# Designing a minibinder against an Eco29kI family restriction endonuclease

The binder covers a largely hydrophobic patch on an Eco29kI family restriction endonuclease from Streptomyces: a loop near the N-terminus, the helix that follows it, and a few residues from much later in the chain.

Target: MDDAADTSGRFDPLRRENLERSVQWALESTPAVPLTSFPAAPVEGLYALYYVGSHSLYRPVSSSACAVPIYVGKSLPSGKSRSGMVIRGSMNRRLRTHLRSLEAVHDLDAQDFLVRYLPVDEIWTIGPERLMIGDHRPVWNVVAEGFGVHTQGSGRAGMTPRTFWDELHPGRPQAERQRDAKLSHTELQRAVRQHFARLADD

Starting binder, 76 residues: MSEFLRELDEKLDKIIEELESSDGNLGLLNFEAYKTAFEYLDKAEESGDPELKKKVIEIAYEKVTKVQSIIEKKLQ

This is the structural model for those sequences.
Amino acid sequence: MDDAADTSGRFDPLRRENLERSVQWALESTPAVPLTSFPAAPVEGLYALYYVGSHSLYRPVSSSACAVPIYVGKSLPSGKSRSGMVIRGSMNRRLRTHLRSLEAVHDLDAQDFLVRYLPVDEIWTIGPERLMIGDHRPVWNVVAEGFGVHTQGSGRAGMTPRTFWDELHPGRPQAERQRDAKLSHTELQRAVRQHFARLADD
Amino acid sequence: MSEFLRELDEKLDKIIEELESSDGNLGLLNFEAYKTAFEYLDKAEESGDPELKKKVIEIAYEKVTKVQSIIEKKLQ
């Protein structure tokens, strides 16, 4: 939403905020499709995950309308080939990794998640990601963080605390030998419920 | 009008024509208009030519404003 009542008294289409909101609107205009069967997208971009299941913590965000995301993320090029060319296709890899995370945990069902995604160059993703996180306050971005953290196996796993997401939703292999998170499972459940209570007051 | 400015004008006019002829994909067409405008602004800035930048701003402002007007009417 543009704050068109600025000092000029006239909508300024060239403000960077308007560009960033146009990306958000484009993403939110895409269809929500099942995460388990999303089409291949060998590009980078912005995406949002939506919950439609019955987990008691997430009832406040569970809706077939897919208007309020549980998670907002972006994918960036994964680096360069030995020839120096940018390697593309990271959104496919990232969304598939998210799917594996949901399949690994014991208390969530991957079938309960939909995704909206917008293939765009990485330069167009940073501001709109921030705007969507600010507007929607997705619980996995701002309370139960760590869904988007994917570590390969390490000989030092026991020195690393679990993310809040892994503490709340056990099952990812990366977390099996990690230390307890700073907040307990019970404290994280309370934090999630308080988050949704605050959003309902808005 | 230089080839650079003509290309910008034509790209934005094509988006406007598509918006006028269709109720679909409003968010994507809106984004394409902003993306096009900012890509040409960036190129004009890199050129170091302030008159080119000024002309890009004039075209982009006019055309993106038109895009917003069309979208506003369709969402009415």

The binder's second helix lies against the target helix, around Leu19, Ser22 and Trp25, and reaches target Trp124. Its third helix meets the target loop at Phe11, Pro13 and Leu14, and also touches Trp25.

Every structure and binding outcome here is computed, with no measured affinity behind it. Each step mutates the best design so far, the incumbent, and is compared with it.

## Step 1: p.Asn30Gln + p.Tyr34Trp

What this pair does, basically, is reduce predicted binding. In the binder's second helix, Asn30 rests on target Trp25, and Tyr34 sits among target Pro13, Asn18, Leu19 and Ser22. Both replacements are larger, so crowding is possible, but the variant cannot be placed reliably and neither mutation can be singled out.

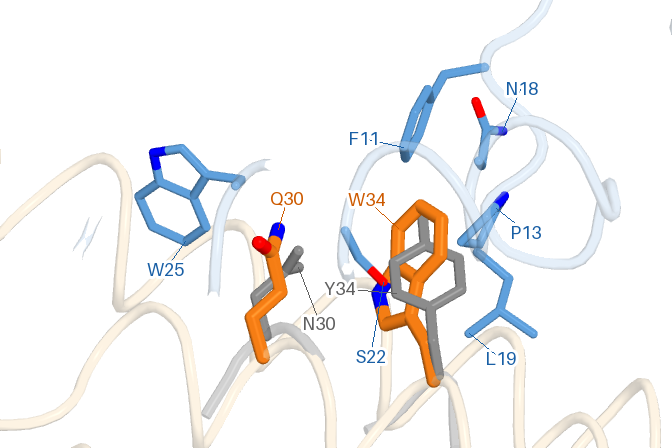
p.Asn30Gln and p.Tyr34Trp near target Pro13, Leu19 and Trp25, with old side chains gray, new ones orange and target residues blue. These views use one predicted model apiece and draw its polar contacts as dashes; the text follows the consensus of the predictions, so the two can differ.

## Step 2: p.Leu28Tyr + p.Phe31Leu

For this pair, the model expects binding to fall. Binder Leu28 touches target Ala26, while Phe31, a turn along the helix, covers target Ser22, Val23, Ala26 and Val120. One position gains a ring and the other loses one. With no trustworthy pose, the responsible change is unclear.

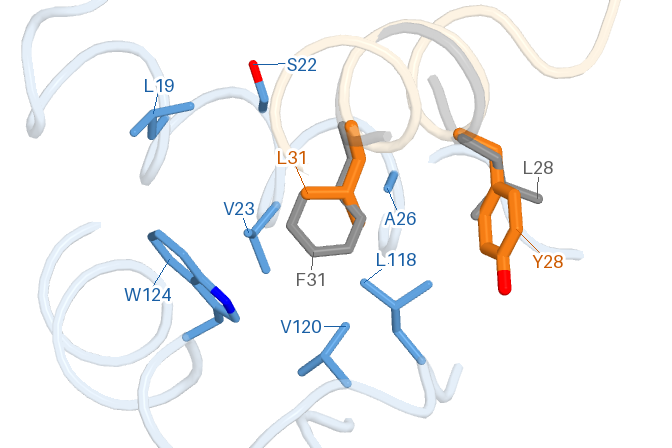
p.Leu28Tyr and p.Phe31Leu beside target Val23, Ala26 and Val120.

## Step 3: p.Phe31Met

One would expect the p.Phe31Met variant to bind more weakly than the incumbent. Methionine keeps the hydrophobic character facing target Val23 and Val120, but trades a rigid ring for a flexible chain. Its contacts are uncertain, so the result speaks only for methionine in this starting background.

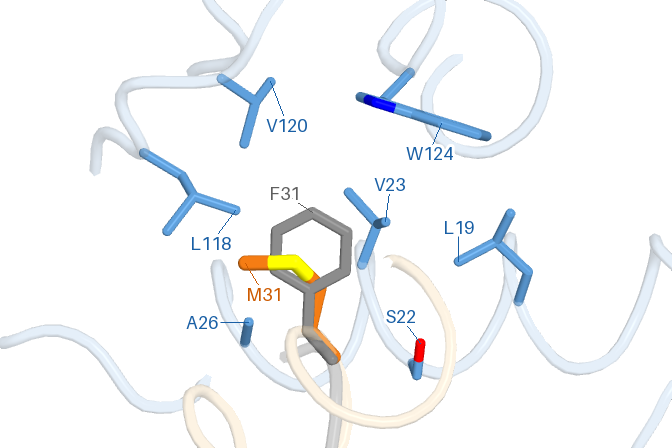
p.Phe31Met with target Ser22, Val23, Ala26 and Val120.

## Step 4: p.Asn30Arg

According to the prediction, p.Asn30Arg makes the binder much worse at holding the target. A compact, neutral amide against target Trp25 becomes a long, charged side chain. Arginine can stack on tryptophan, but no dependable arrangement emerges here; its size or charge may be hard to accommodate.

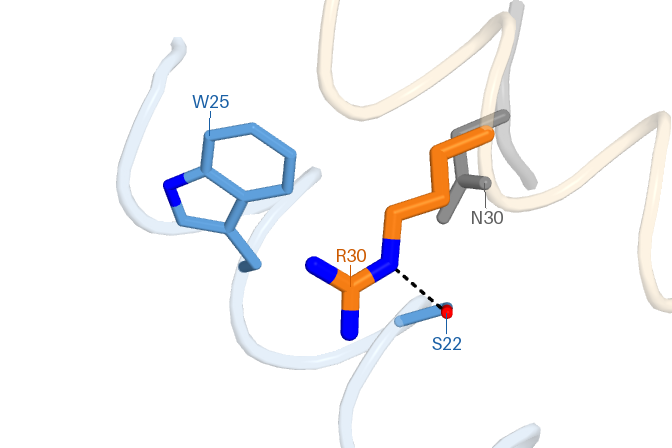
p.Asn30Arg next to target Ser22 and Trp25.

## Step 5: p.Phe38Met + p.Ile71Val

The predicted effect of these two mutations is to reduce binding. Binder Phe38 nestles among target Leu14, Arg16, Leu19 and Trp124, and Ile71, on the third helix, meets target Trp25. Both swaps trim hydrophobic bulk, which could loosen either site, though the modelled complex is too uncertain to say.

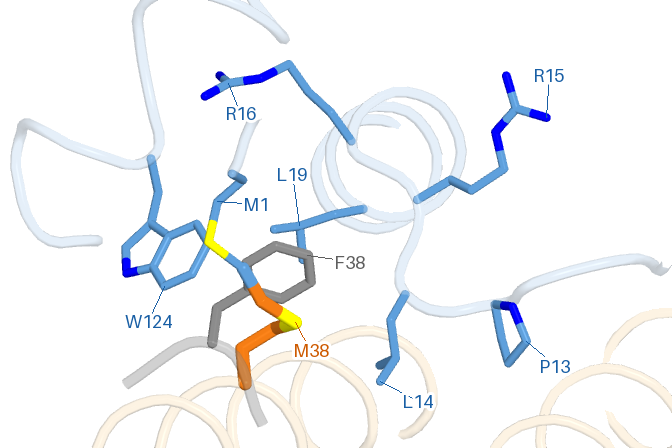
The p.Phe38Met half of the pair, with target Leu14, Arg16, Leu19 and Trp124.

## Step 6: p.Phe38Ile

For p.Phe38Ile, the model expects binding to drop. Isoleucine is hydrophobic too, but short and branched, and probably cannot span from target Leu14 to Trp124 as the ring does. That remains an inference, since the variant has no reliable placement.

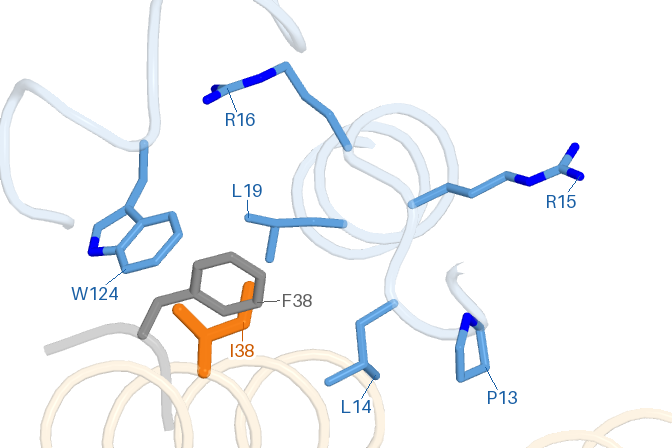
p.Phe38Ile among target Leu14, Arg16, Leu19 and Trp124.

## Step 7: p.Tyr34Asn

One would expect p.Tyr34Asn to bind less tightly than the incumbent. The new contacts are unresolved, but a small polar amide offers much less surface to target Pro13 and Leu19 than the tyrosine ring, a plausible cost in the middle of the interface.

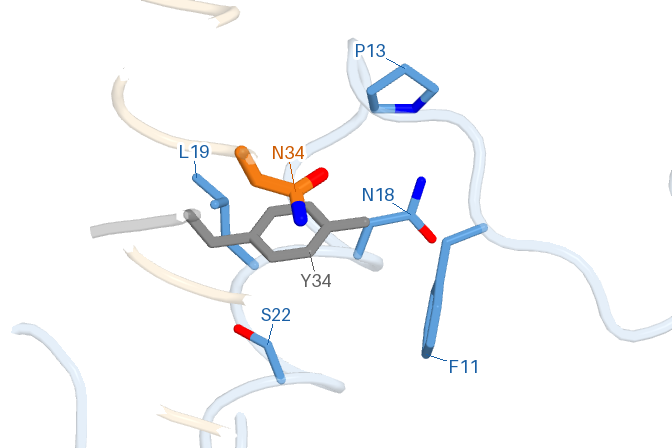
p.Tyr34Asn facing target Pro13, Asn18, Leu19 and Ser22.

## Step 8: p.Gly27Pro

According to the prediction, p.Gly27Pro makes the binder far better at holding the target. Gly27, at the start of the binder's second helix, only grazes target Ser22, Trp25, Ala26 and Ser29. Proline sits firmly against Trp25, Ala26 and Ser29. Further along, binder Phe31 gains target Leu19, and binder Asp42 forms a salt bridge with target Arg16.

Proline is well tolerated in a helix's first turn, and it probably both adds nonpolar surface and stiffens a flexible spot. This variant becomes the incumbent.

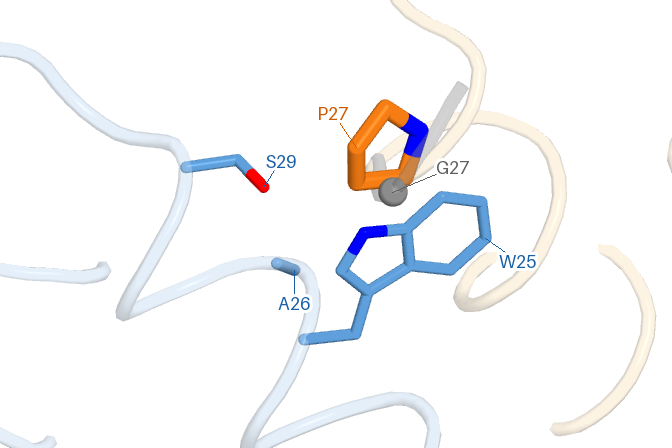
p.Gly27Pro against target Trp25, Ala26 and Ser29.

## Step 9: p.Phe38Tyr

What p.Phe38Tyr does, basically, is lower predicted binding. Binder Phe38 now contacts target Leu14, Arg15, Arg16 and Leu19. Tyrosine hydrogen-bonds to the Leu14 backbone and touches Leu19 and Trp124, but stops packing against the arginines. The Asp42 salt bridge to target Arg16 disappears, as does binder Glu39's contact with target Trp124. The new hydrogen bond apparently does not repay those losses.

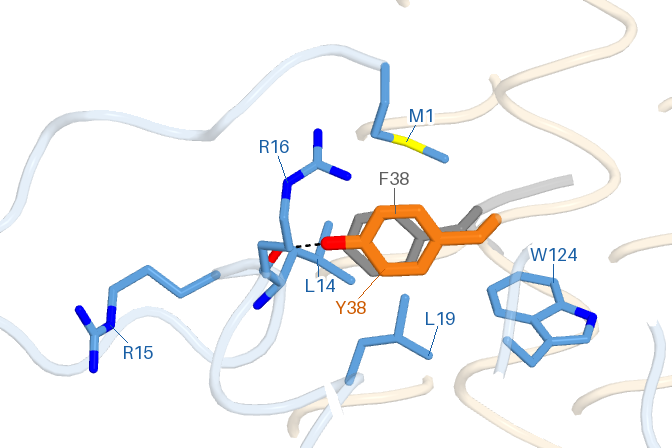
p.Phe38Tyr with target Leu14, Arg15, Arg16, Leu19 and Trp124.

## Step 10: p.Asn30Met + p.Gln68Met

For this double mutation, the model expects binding to fall sharply. Binder Met30 keeps target Trp25 and adds Ser22, Met68 touches target Phe11 just as glutamine does, and binder Tyr34 gains a hydrogen bond to the target Pro13 backbone. These contacts don't explain the drop, and the two mutations cannot be separated.

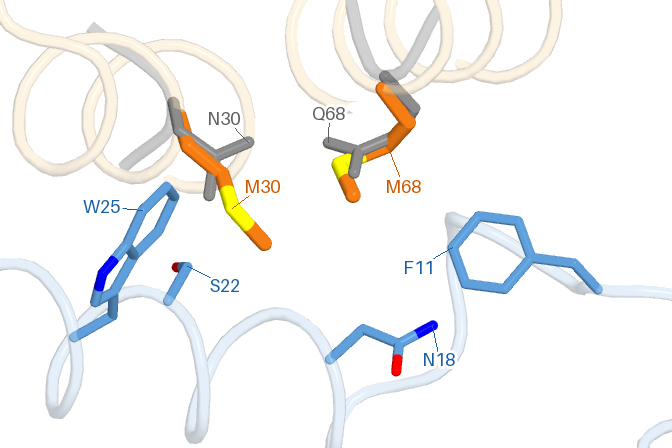
p.Asn30Met and p.Gln68Met near target Phe11, Ser22 and Trp25.

## Step 11: p.Tyr34Asn + p.Phe38Glu

One would expect this variant to bind far more weakly than the incumbent. It removes two binder rings that both lean on target Leu19, and no credible pose remains. Glutamate might seem a match for target Arg15 and Arg16, but the site also holds leucines, which would make a charge costly to bury. Either mutation, or both, could drive the loss.

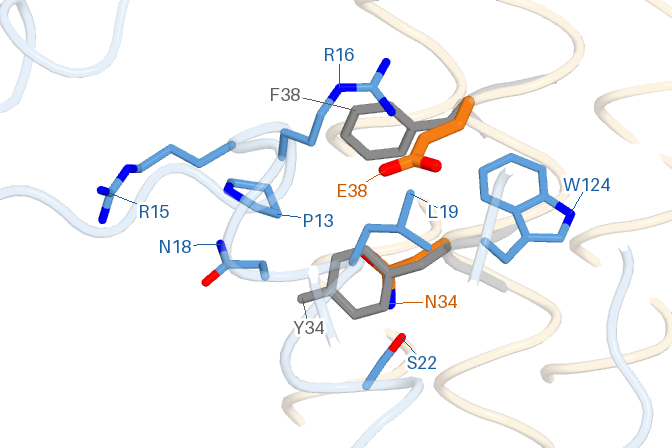
p.Tyr34Asn and p.Phe38Glu laid onto the incumbent's pose, near target Arg15, Arg16, Leu19 and Ser22.

## Step 12: p.Phe31Met

According to the prediction, p.Phe31Met now makes the binder better at holding the target. Phenylalanine here touches target Leu19, Ser22, Val23, Val120 and Trp124. Methionine keeps Ser22 and Val23 and lies toward Ala26 and Leu118 instead, while binder Tyr34 regains target Pro13.

The same mutation is unfavorable in step 3, and the only difference in sequence is Pro27. A flexible side chain may pay off only once proline steadies this end of the helix. Met31 joins the incumbent.

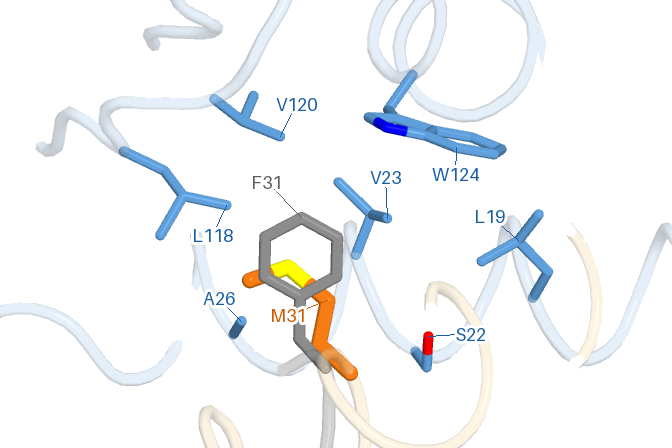
p.Phe31Met with target Ser22, Val23, Ala26, Leu118 and Val120.

## Step 13: p.Lys35Glu

The predicted effect of p.Lys35Glu is to cut binding severely. Binder Lys35 lies against target Trp124, where a long aliphatic stem and a positive tip suit an aromatic face. Glutamate is shorter and negative, which probably spoils that pairing, although the variant settles into no convincing pose.

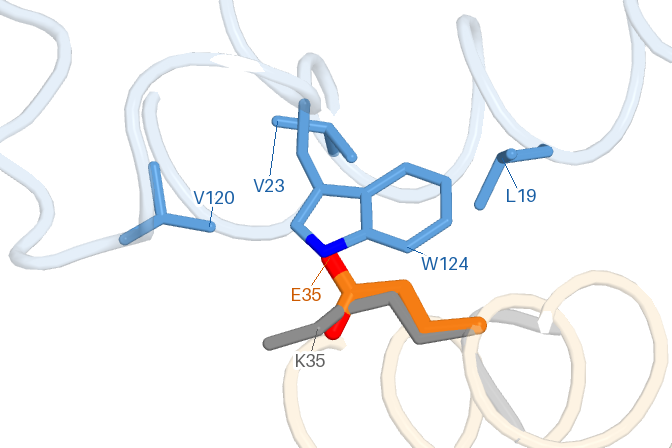
p.Lys35Glu laid onto the incumbent's pose, with target Val120 and Trp124.

## Step 14: p.Leu28Ile

For p.Leu28Ile, the model expects binding to hold about level. Either binder side chain merely brushes target Ala26 and Leu118, so branching seems to matter little at this edge. Binder Tyr34 loses target Pro13 without evident cost. The incumbent keeps Leu28.

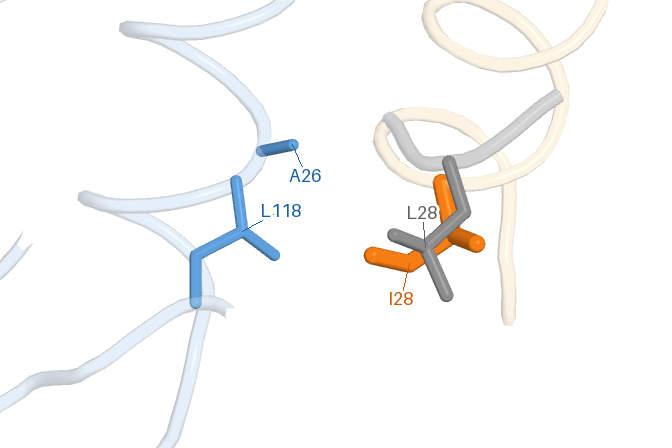
p.Leu28Ile beside target Ala26 and Leu118.

## Step 15: p.Tyr61Ile

One would expect p.Tyr61Ile to bind much more weakly than the incumbent. From the binder's third helix, Tyr61 covers target Pro13 and Leu14, whereas isoleucine hardly reaches Pro13. Binder Glu39 also loses target Trp124. Aromatic rings stack well on proline, and the shorter side chain probably leaves this loop poorly supported.

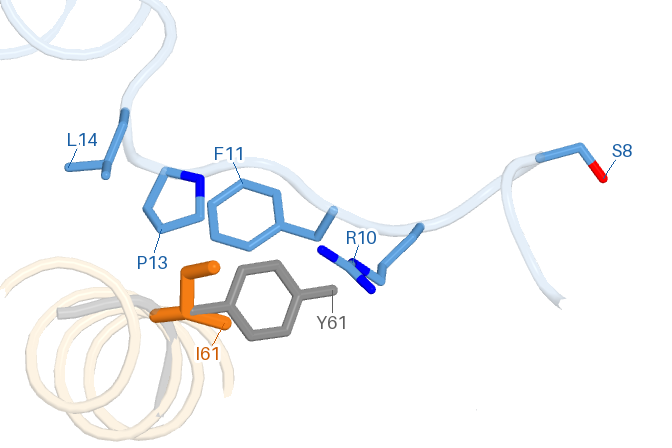
p.Tyr61Ile near target Phe11, Pro13 and Leu14.

## Step 16: p.Ile57Tyr + p.Gln68Arg

According to the prediction, this pair improves the binder's hold on the target. Both sit on the third helix. Ile57 scarcely meets target Leu14, but tyrosine packs against it and hydrogen-bonds to target Asp12. Gln68 has no consistent partner in the incumbent, while arginine lies against target Phe11, possibly as a cation–π pair.

Binder Val64 shifts from target Pro13 to Leu14, Tyr34 loses Pro13, and Tyr61 loses Leu14. The longer side chains seem to grip the loop better overall, though neither can be credited alone. Both enter the incumbent.

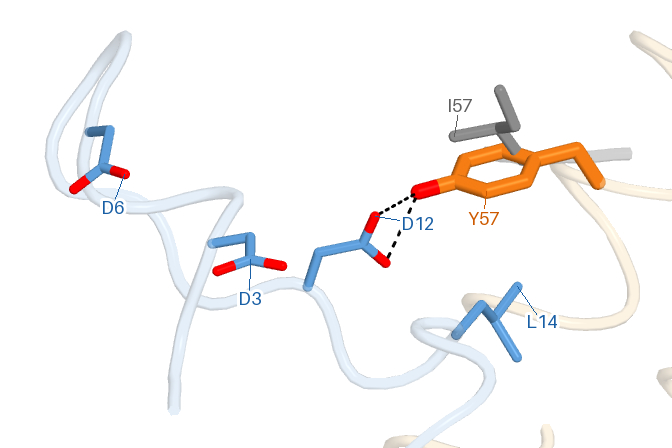
The p.Ile57Tyr half of the pair, with target Asp12 and Leu14.

## Step 17: p.Leu26Ile

What p.Leu26Ile does, basically, is leave predicted binding about where it is. At the start of the binder's second helix, both isomers rest on target Trp25, apparently offering equivalent nonpolar surface. Leu26 stays.

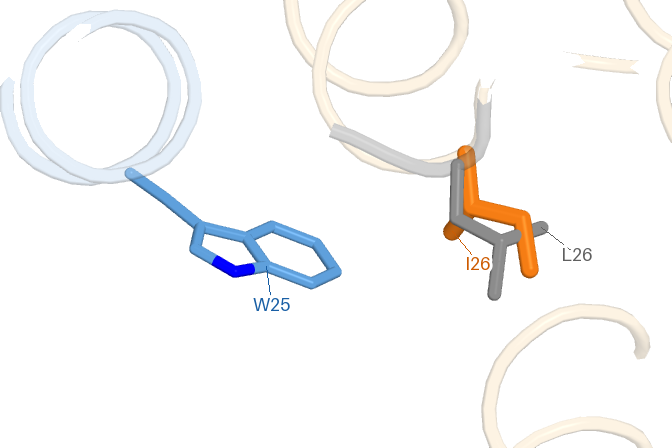
p.Leu26Ile against target Trp25.

## The final design

The best design is the one from step 16, carrying p.Gly27Pro + p.Phe31Met + p.Ile57Tyr + p.Gln68Arg. It is predicted to bind far better than the starting binder, with a confidently modelled interface.

Final binder: MSEFLRELDEKLDKIIEELESSDGNLPLLNMEAYKTAFEYLDKAEESGDPELKKKVYEIAYEKVTKVRSIIEKKLQ

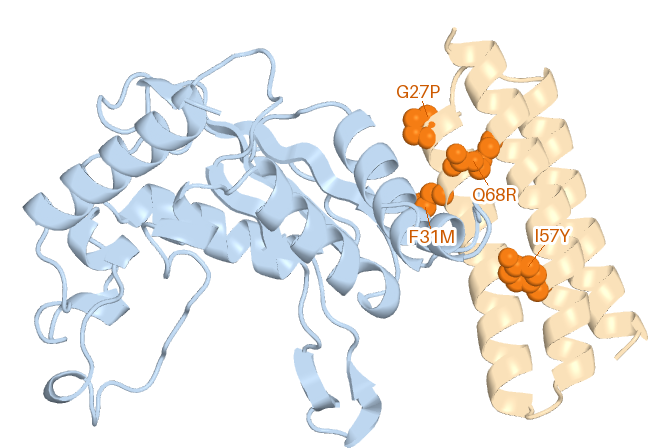
The final complex, with the target pale blue, the binder pale orange and the mutated side chains as orange spheres.

## What this target wants from a binder

Around target Trp25, the predictions favor close, mostly nonpolar packing from binder Leu26, Pro27, Asn30, Ile71 and Leu75. Proline at 27 gives the one large predicted gain from a single step. With it in place, methionine is preferred at 31, against target Val23, Ala26 and Leu118. Positions 26 and 28 accept either leucine or isoleucine.

In the center, the predictions favor binder Tyr34 and Phe38 over target Leu19, Lys35 against target Trp124, and Asp42 paired with target Arg16. Along the target loop they favor Tyr61 on Pro13, together with the combination of Tyr57 at Asp12 and Leu14 and Arg68 at Phe11.

They argue against shrinking the rings at binder positions 34, 38 and 61, adding a hydroxyl at 38, or reversing the charge at 35. Every variant with a longer side chain at 30 also fares worse, though only arginine is tested alone. An extra hydrogen bond is no guarantee of a predicted gain, so judge it by what happens to the surrounding packing.